Researcher: The target is a DUF4031 domain-containing protein from Cyanophyceae: MAICVDFLVLQYPKSKQVARCGNLWCHLFEDAGDVEALHEFAIAIGLKKKYFQSHRFLPHYDLTPTLRARALKAGAIEKSSAEIVRKARLENRNA

The starting nanobody, numbered sequentially along its chain, is: QVQLVESGGGLVQPGRSLRLSCAASGYISKDAAFAWYRQAPGKQRELVASIFSDGLSFYADSVKGRFTISRDNGKNTVYLQMNSLKPEDTAVYYCNVIPRRYWGQGTQVTVSS

The predicted pose of the binder on its target:
């Protein structure tokens, strides 16, 4: 059970409008599904709860490179989110 | 393992100030970050303020501008200066090392006229 960050990737803007979001981001997540621990950690490193993404397979926050470095300094560990998403999809097949 | 002891709570009138202390004993990494949390009756625990080893700090919106978190140089002691206290600040206050999730007794702060 750990607070984790994965790897920075470029994310596309949500709209074709002028609002650009060509920044590198990664995910901040909790690898056992403890969403309350995730919220407390995120707020402690300067995020707002309203930035939470309640994705069914990977509840997470999006981190900029600066926030990723801060999360690591605060005790988050590097971990790929791929295993978490794969497990969640398998669990969903049993539903 | 680390023990954290909160102190400095009490009963005060609105608009007054209190200073909370958090004394840690045992081994703590020089890079450890600390936070103050609070829990009012019937509510979920919320983060109040956090401070990193380099002094960088963050605050919940409800306390920003009124509360100040600080830490002793290279020490295991963290403080929360609470100014302009309001009745809604009434809670048990807890100190912890981020990201640890087990809790001690805390210190009660009651703001009442």
């Amino acid at each position: 059970m750990a607070i984790c960050v994965d790897f920075l990737v470029l994310q596309y803007p949500k709209s074709k409008q002028v609002a650009r979001c060509g920044n590198l981001w990664c995910h901040l997540f909790e690898d056992a599904g403890d969403v309350e621990a995730l919220h407390e950690f995120a707020i402690a490193i300067g995020l707002k709860k309203k930035y939470f993404q309640s994705h069914r397979f990977l509840p997470h926050y999006d981190l900029t490179p600066t926030l990723r470095a801060r999360a690591l300094k605060a005790g988050a560990i590097e971990k790929s989110s791929a295993e978490i998403v794969r497990k969640a999809r398998l669990e969903n097949r049993n539903a | 393992q680390v023990q954290l002891v909160e102190s400095g709570g009490g009963l005060v009138q609105p608009g007054r100030s209190l200073r909370l202390s958090c004394a840690a004993s045992g081994y703590i990494s020089k890079d450890a970050a600390f936070a103050w949390y609070r829990q009012a009756p019937g509510k979920q625990r919320e983060l109040v303020a956090s401070i990193f080893s380099d002094g960088l700090s963050f605050y919940a919106d409800s306390v920003k501008g009124r509360f100040t978190i600080s830490r002793d140089n290279g020490k295991n002691t963290v403080y929360l200066q609470m100014n302009s206290l309001k009745p809604e600040d009434t809670a048990v206050y807890y100190c912890n090392v981020i990201p640890r999730r087990y809790w001690g007794q805390g210190t009660q702060v009651t703001v009442s006229s």

Modeller: All structures and effects on binding here are computed, not measured.

Researcher: What does A33M+P99N do? The binder's Ala33, in CDR1, has no stable contact, and Pro99, in CDR3, rests on target Phe41.

Modeller: Predicted binding is about the same, so the starting sequence remains the working design. Met33 reaches target Ala44 and Ala74, but Asn99 only grazes target Gly75, and the binder's Arg101 loses its salt bridge to target Glu40. Gains and losses may cancel.

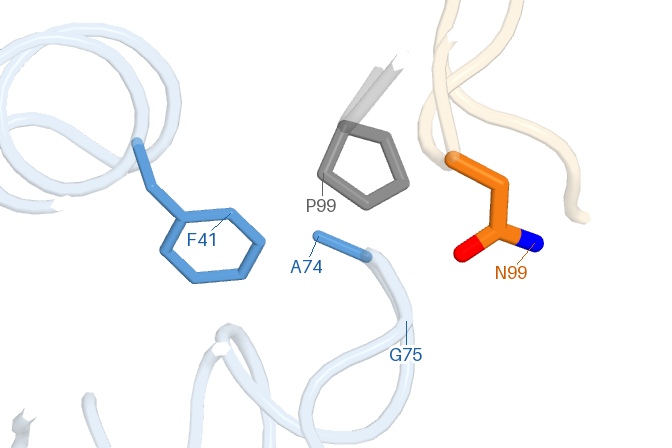
P99N near target Phe41, Ala74 and Gly75, with the old side chain gray, the new one orange and target residues blue. The close-ups each come from a single predicted structure, whose polar contacts are dashed; the discussion ignores those that don't recur across predictions.

Researcher: And Y59R+R101K? Tyr59, in CDR2, has no steady partner, while Arg101 touches target Ala37 and pairs with Glu40.

Modeller: This variant is expected to be a weaker binder, with no reliable placement on the target. Lysine keeps the charge but may not reproduce arginine's reach, though Y59R could equally be responsible.

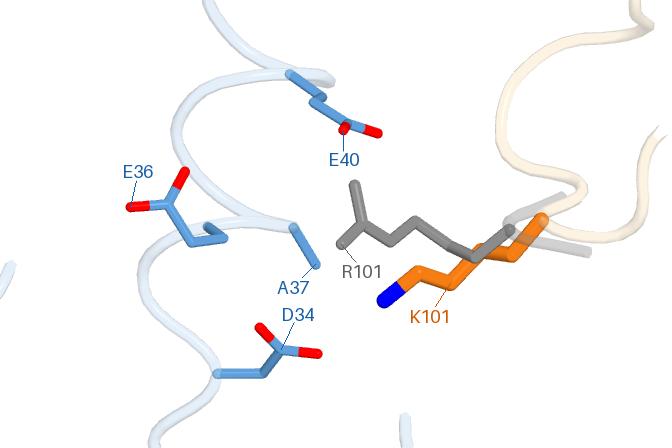
R101K near target Asp34, Glu36, Ala37 and Glu40.

Researcher: What about S50G+L56I+R101Y? In CDR2, Ser50 sits against target Ala44 and hydrogen-bonds to its backbone, and Leu56 brushes target Arg70. Arg101 has its salt bridge.

Modeller: Predicted binding is much weaker, and no dependable pose emerges. Glycine has no hydroxyl and tyrosine no charge, so the variant plausibly gives up both polar links.

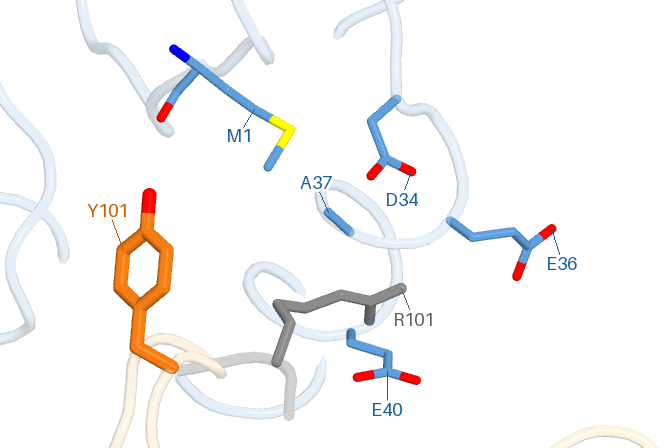
R101Y overlaid on the working design's pose, near target Asp34, Ala37 and Glu40.

Researcher: F52S+F58L changes two CDR2 rings. Both lie against target Ile45 and Arg70, with Phe52 also on target Ala74 and Phe58 on target Gly46.

Modeller: The pair is predicted to be very harmful, leaving the binding position uncertain. Shrinking both rings probably uncovers too much of the nonpolar patch around target Ile45.

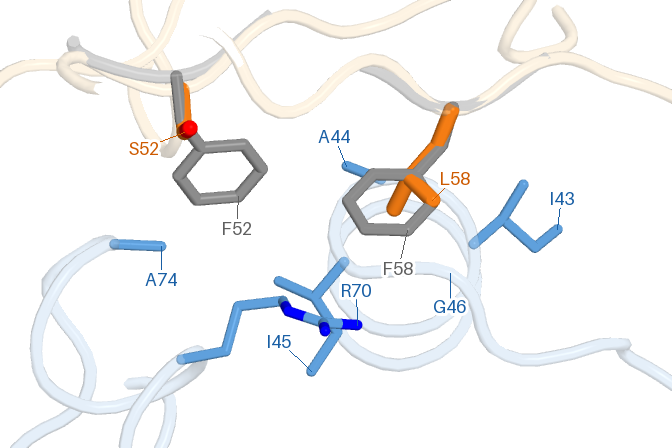
F52S and F58L overlaid on the working design's pose, near target Ile45, Gly46, Arg70 and Ala74.

Researcher: How does S53W+F58I+R101K fare? Ser53, in CDR2, skims target Lys73, Phe58 covers target Ile45, Gly46 and Arg70, and Arg101 pairs with target Glu40.

Modeller: It is predicted to diminish binding sharply, again without a trustworthy pose. Isoleucine lacks the ring's broad face and tryptophan may crowd the edge, but the effects cannot be separated.

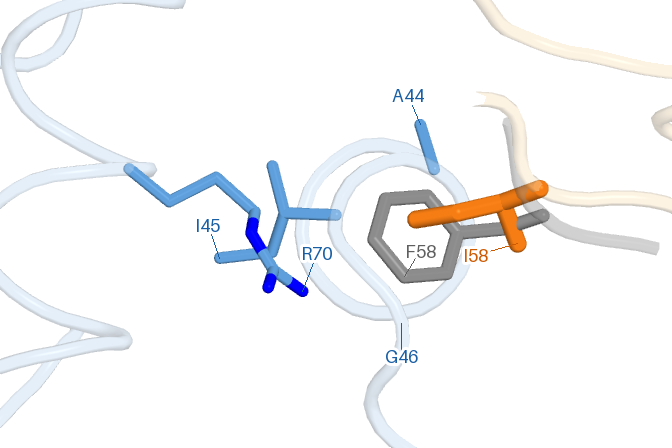
F58I near target Ala44, Ile45, Gly46 and Arg70.

Researcher: Take D31V+P99N. Asp31, in CDR1, lightly touches target Lys73, and Pro99 lies on target Phe41.

Modeller: Predicted binding is much stronger, and this becomes the working design. Asn99 keeps the Phe41 contact and hydrogen-bonds to the backbone of target Gly75, which proline cannot do. Val31 has no stable contact, but its neighbour Ala32 now meets target Lys73. Arg101 leaves target Ala37 and Glu40. Since P99N brought no gain alongside A33M, the benefit may depend on both CDR1 and CDR3 settling differently.

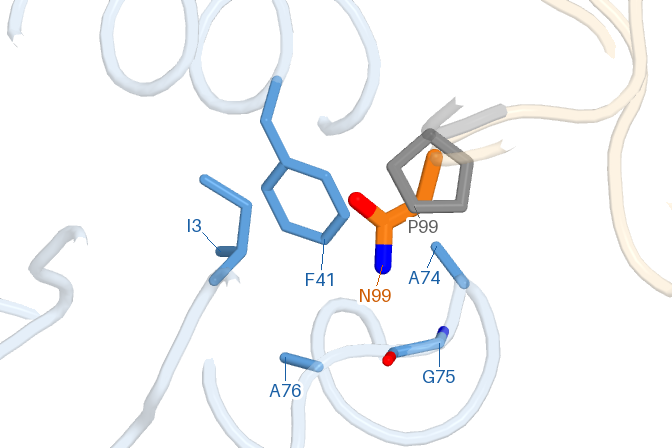
P99N near target Ile3, Phe41, Ala74 and Gly75.

Researcher: From there, what of A33M+I98V+R100Q? In CDR3, Ile98 rests on target Phe41 and Ala44. Neither Ala33 nor Arg100 has a steady contact.

Modeller: These edits are predicted to be harmful. Met33 reaches target Ala44 and Ile45, Val98 keeps the same partners, and Gln100 finds none. The binder's Phe52 loses target Ile45, so methionine may be competing with the ring for space.

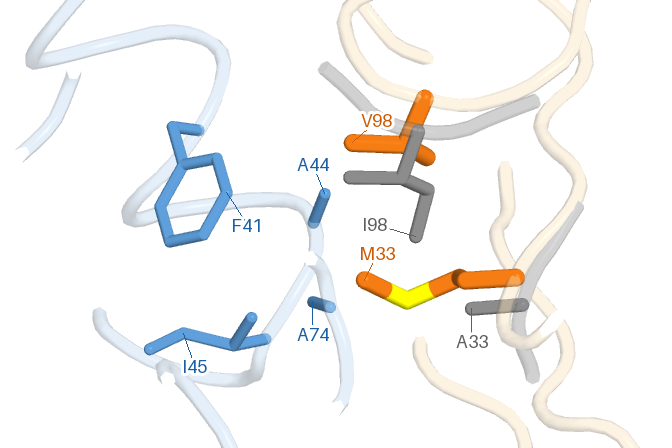
I98V and A33M near target Phe41, Ala44, Ile45 and Ala74.

Researcher: And S50W+S53A+I98V? Ser50 bonds to target Ala44, Ser53 grazes target Lys73, and Ile98 touches target Phe41 and Ala44.

Modeller: The variant is expected to be a far weaker binder and has no convincing pose. Serine sits so close to the target's backbone that tryptophan is unlikely to fit, making it the main suspect.

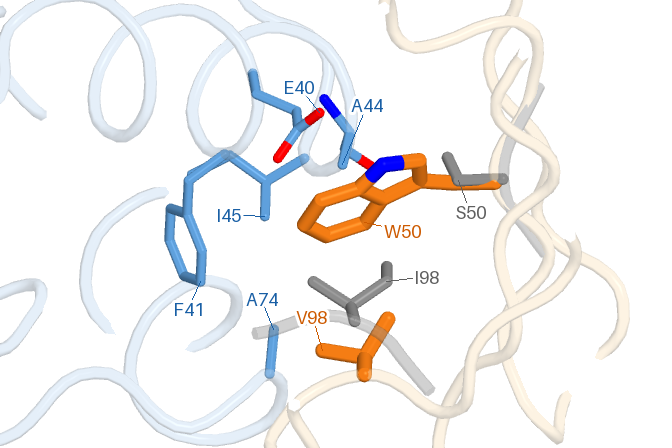
S50W and I98V overlaid on the working design's pose, near target Glu40, Phe41, Ala44 and Ile45.

Researcher: What happens with F52S+F58L+R101Y? Phe52 now spans target Ile45, Arg70, Lys73 and Ala74, and Phe58 keeps its patch. Arg101 only brushes target Met1, Ala2 and Glu30.

Modeller: Predicted binding is far weaker, with the placement unresolved. The same CDR2 pair was predicted to be very harmful before, which points to lost nonpolar cover more than to R101Y.

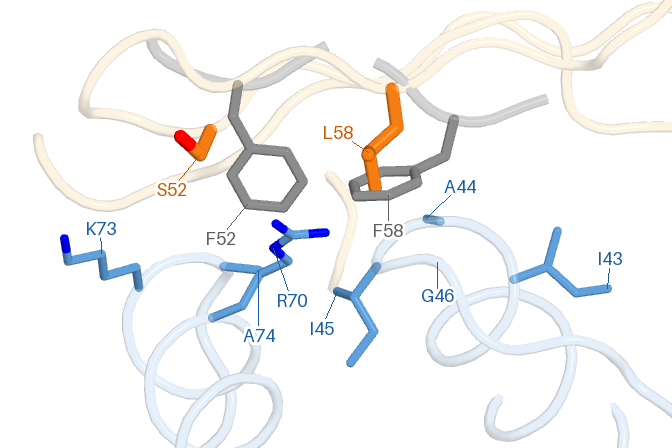
F58L and F52S near target Ile45, Gly46, Arg70, Lys73 and Ala74.

Researcher: Consider S50L+F58V+N99Y. Ser50 and Asn99 bond to the target's backbone at Ala44 and Gly75, and Phe58 lies over target Ile45, Gly46 and Arg70.

Modeller: Together they are predicted to diminish binding greatly, and no firm pose is found. Leucine cannot make serine's hydrogen bond, tyrosine is unlikely to make asparagine's, and valine covers much less than a ring. Any of these could contribute.

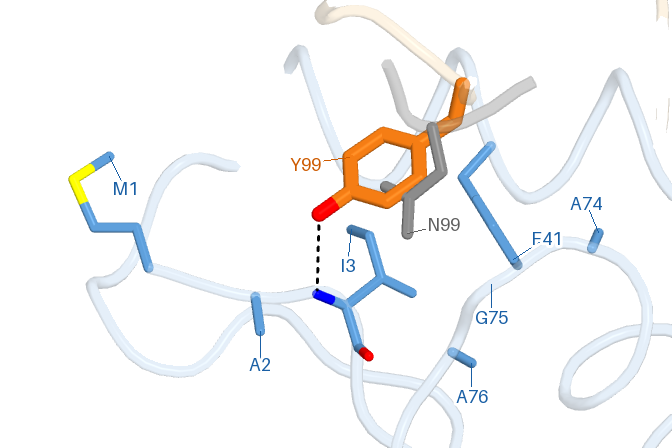
N99Y near target Ile3, Phe41, Ala74 and Gly75.

Researcher: F52W+F58W+I98V enlarges both rings over target Ile45 and Arg70, and shortens the side chain on target Phe41 and Ala44.

Modeller: That is predicted to be very harmful, with no reliable arrangement of the two proteins. Two neighbouring tryptophans may be too bulky for this surface, so aromatic character alone seems insufficient.

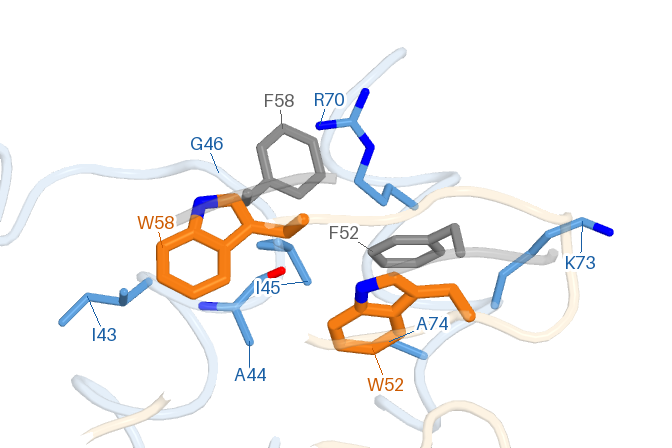
F52W and F58W near target Ile45, Gly46, Arg70, Lys73 and Ala74.

Researcher: And F52L+F58I, which puts aliphatic chains where those rings meet target Ile45 and Arg70?

Modeller: Predicted binding is weaker. Leu52 keeps target Arg70 and Ala74, while Ile58 keeps target Ile45 and Gly46. The binder's Ala32 shifts from target Lys73 to Ala74, joined there by Ala33, and Asn99 loses target Phe41 and its Gly75 bond. Thinner packing in CDR2 may let the nanobody shift enough to disturb CDR3.

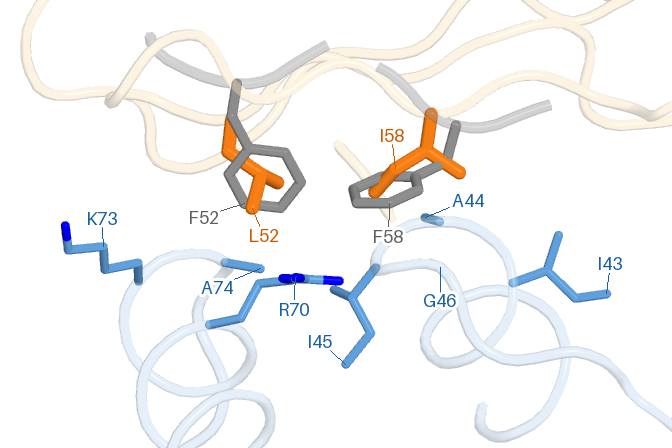
F58I and F52L near target Ile45, Gly46, Arg70 and Ala74.

Researcher: What about S50P+I98V+R101Y? Ser50 bonds to target Ala44, Ile98 rests on target Phe41 and Ala44, and Arg101 skims the target's N-terminus.

Modeller: This is expected to be a much weaker binder, without a credible pose. Proline removes the hydroxyl and may distort the binder's strand. Every replacement of Ser50 so far accompanies a large predicted loss, though always with other edits.

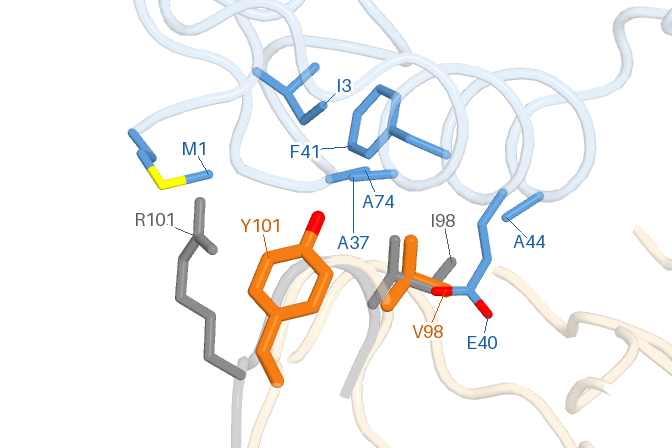
I98V and R101Y near target Met1, Glu40, Phe41 and Ala44.

Researcher: A33M+F34M changes two CDR1 residues, neither in steady contact with the target. How does it do?

Modeller: It is predicted to diminish binding. Met33 meets target Ala44 and Ala74, Met34 stays out of the interface, and Asn99 loses target Phe41. Position 34 may help support the nanobody's fold, but the contacts leave the cause unclear.

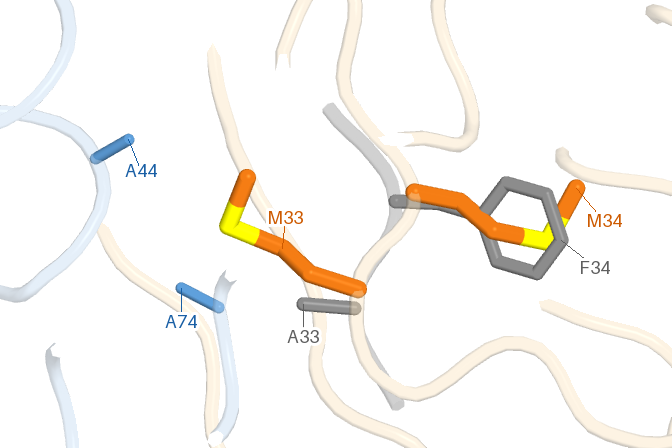
A33M and F34M near target Ala44 and Ala74.

Researcher: And K30R+A33L+N99V? Lys30, in CDR1, and Ala33 lack stable contacts, while Asn99 touches target Phe41 and bonds to Gly75.

Modeller: Predicted binding is weaker. Arg30 finds no partner, and Leu33 only grazes target Ala44, Ile45 and Ala74. Val99 touches target Phe41 and Gly75 without the hydrogen bond. The binder's Tyr37 also loses target Glu40, and Ile98 loses target Ala44. Loose nonpolar contact seems a poor exchange for a polar anchor.

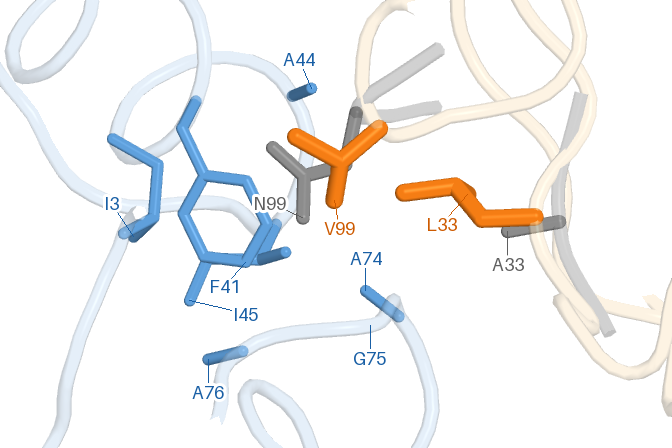
N99V and A33L near target Phe41, Ala44, Ile45, Ala74 and Gly75.

Researcher: What does A33M+F52L+I98V do? Ala33 has no steady contact, Phe52 spans target Ile45, Arg70, Lys73 and Ala74, and Ile98 lies on target Phe41 and Ala44.

Modeller: The combination is predicted to boost binding and becomes the working design. Met33 now sits among target Phe41, Ala44, Ile45 and Ala74. Leu52 keeps only target Ala74, and Val98 touches target Glu40 and Ala44. Tyr37 and Asn99 gain hydrogen bonds to target Glu40, and Asn99 another to the backbone of target Ala37. The binder loses Arg45's salt bridge to target Glu40, Ala32's contact with target Lys73 and Asn99's with target Phe41. Trimming positions 52 and 98 together probably makes room for methionine, since each of these edits also appears in variants with weaker predicted binding.

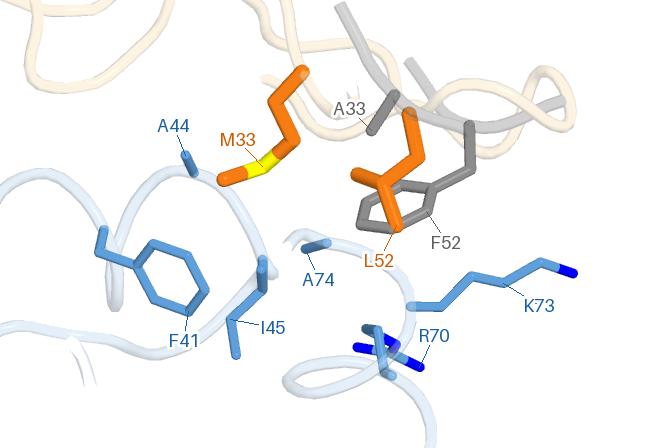
F52L and A33M near target Phe41, Ala44, Ile45 and Ala74.

Researcher: Which design is best overall?

Modeller: That one, carrying D31V+A33M+F52L+I98V+P99N. It is expected to be a much stronger binder than the start, although its modelled interface is only moderately certain. Its sequence is: QVQLVESGGGLVQPGRSLRLSCAASGYISKVAMFAWYRQAPGKQRELVASILSDGLSFYADSVKGRFTISRDNGKNTVYLQMNSLKPEDTAVYYCNVVNRRYWGQGTQVTVSS

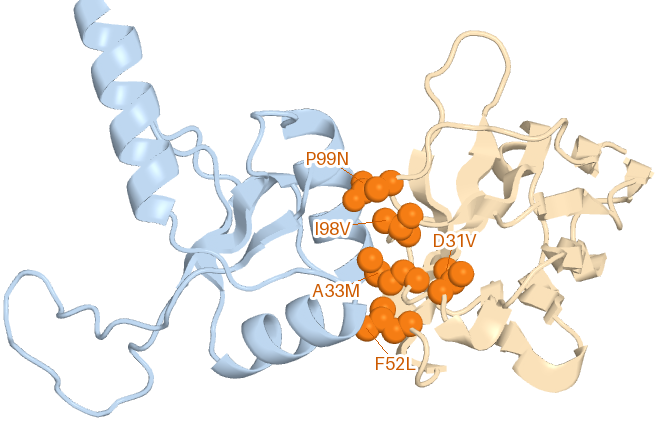
The whole final complex, with the target pale blue, the binder pale orange and side chains that differ from the start as orange spheres.

Researcher: What does this target want from a binder?

Modeller: The predictions favor close nonpolar cover of the helical surface formed by target Phe41, Ile43, Ala44, Ile45 and Ala74. On the binder, that means flexible Met33 flanked by the smaller Leu52 and Val98, with framework Leu47 on target Ile43 and Ala44, and Phe58 across target Ile45, Gly46 and Arg70.

They also favor compact hydrogen-bonding side chains: Ser50 at the backbone of target Ala44, and Asn99 at target Ala37 and Glu40, with Tyr37 also bonding to that glutamate. Around the rim, the binder's Asp54, Asp61 and Arg101 form salt bridges with target Lys73, Lys48 and Asp34 respectively, though the binder's Lys64 lies near the like-charged target Lys48.

They disfavor replacing Ser50 or Phe58, enlarging both CDR2 rings, and adding bulk at position 33 without making room beside it. Because the edits come in groups, these preferences are inferred from combinations.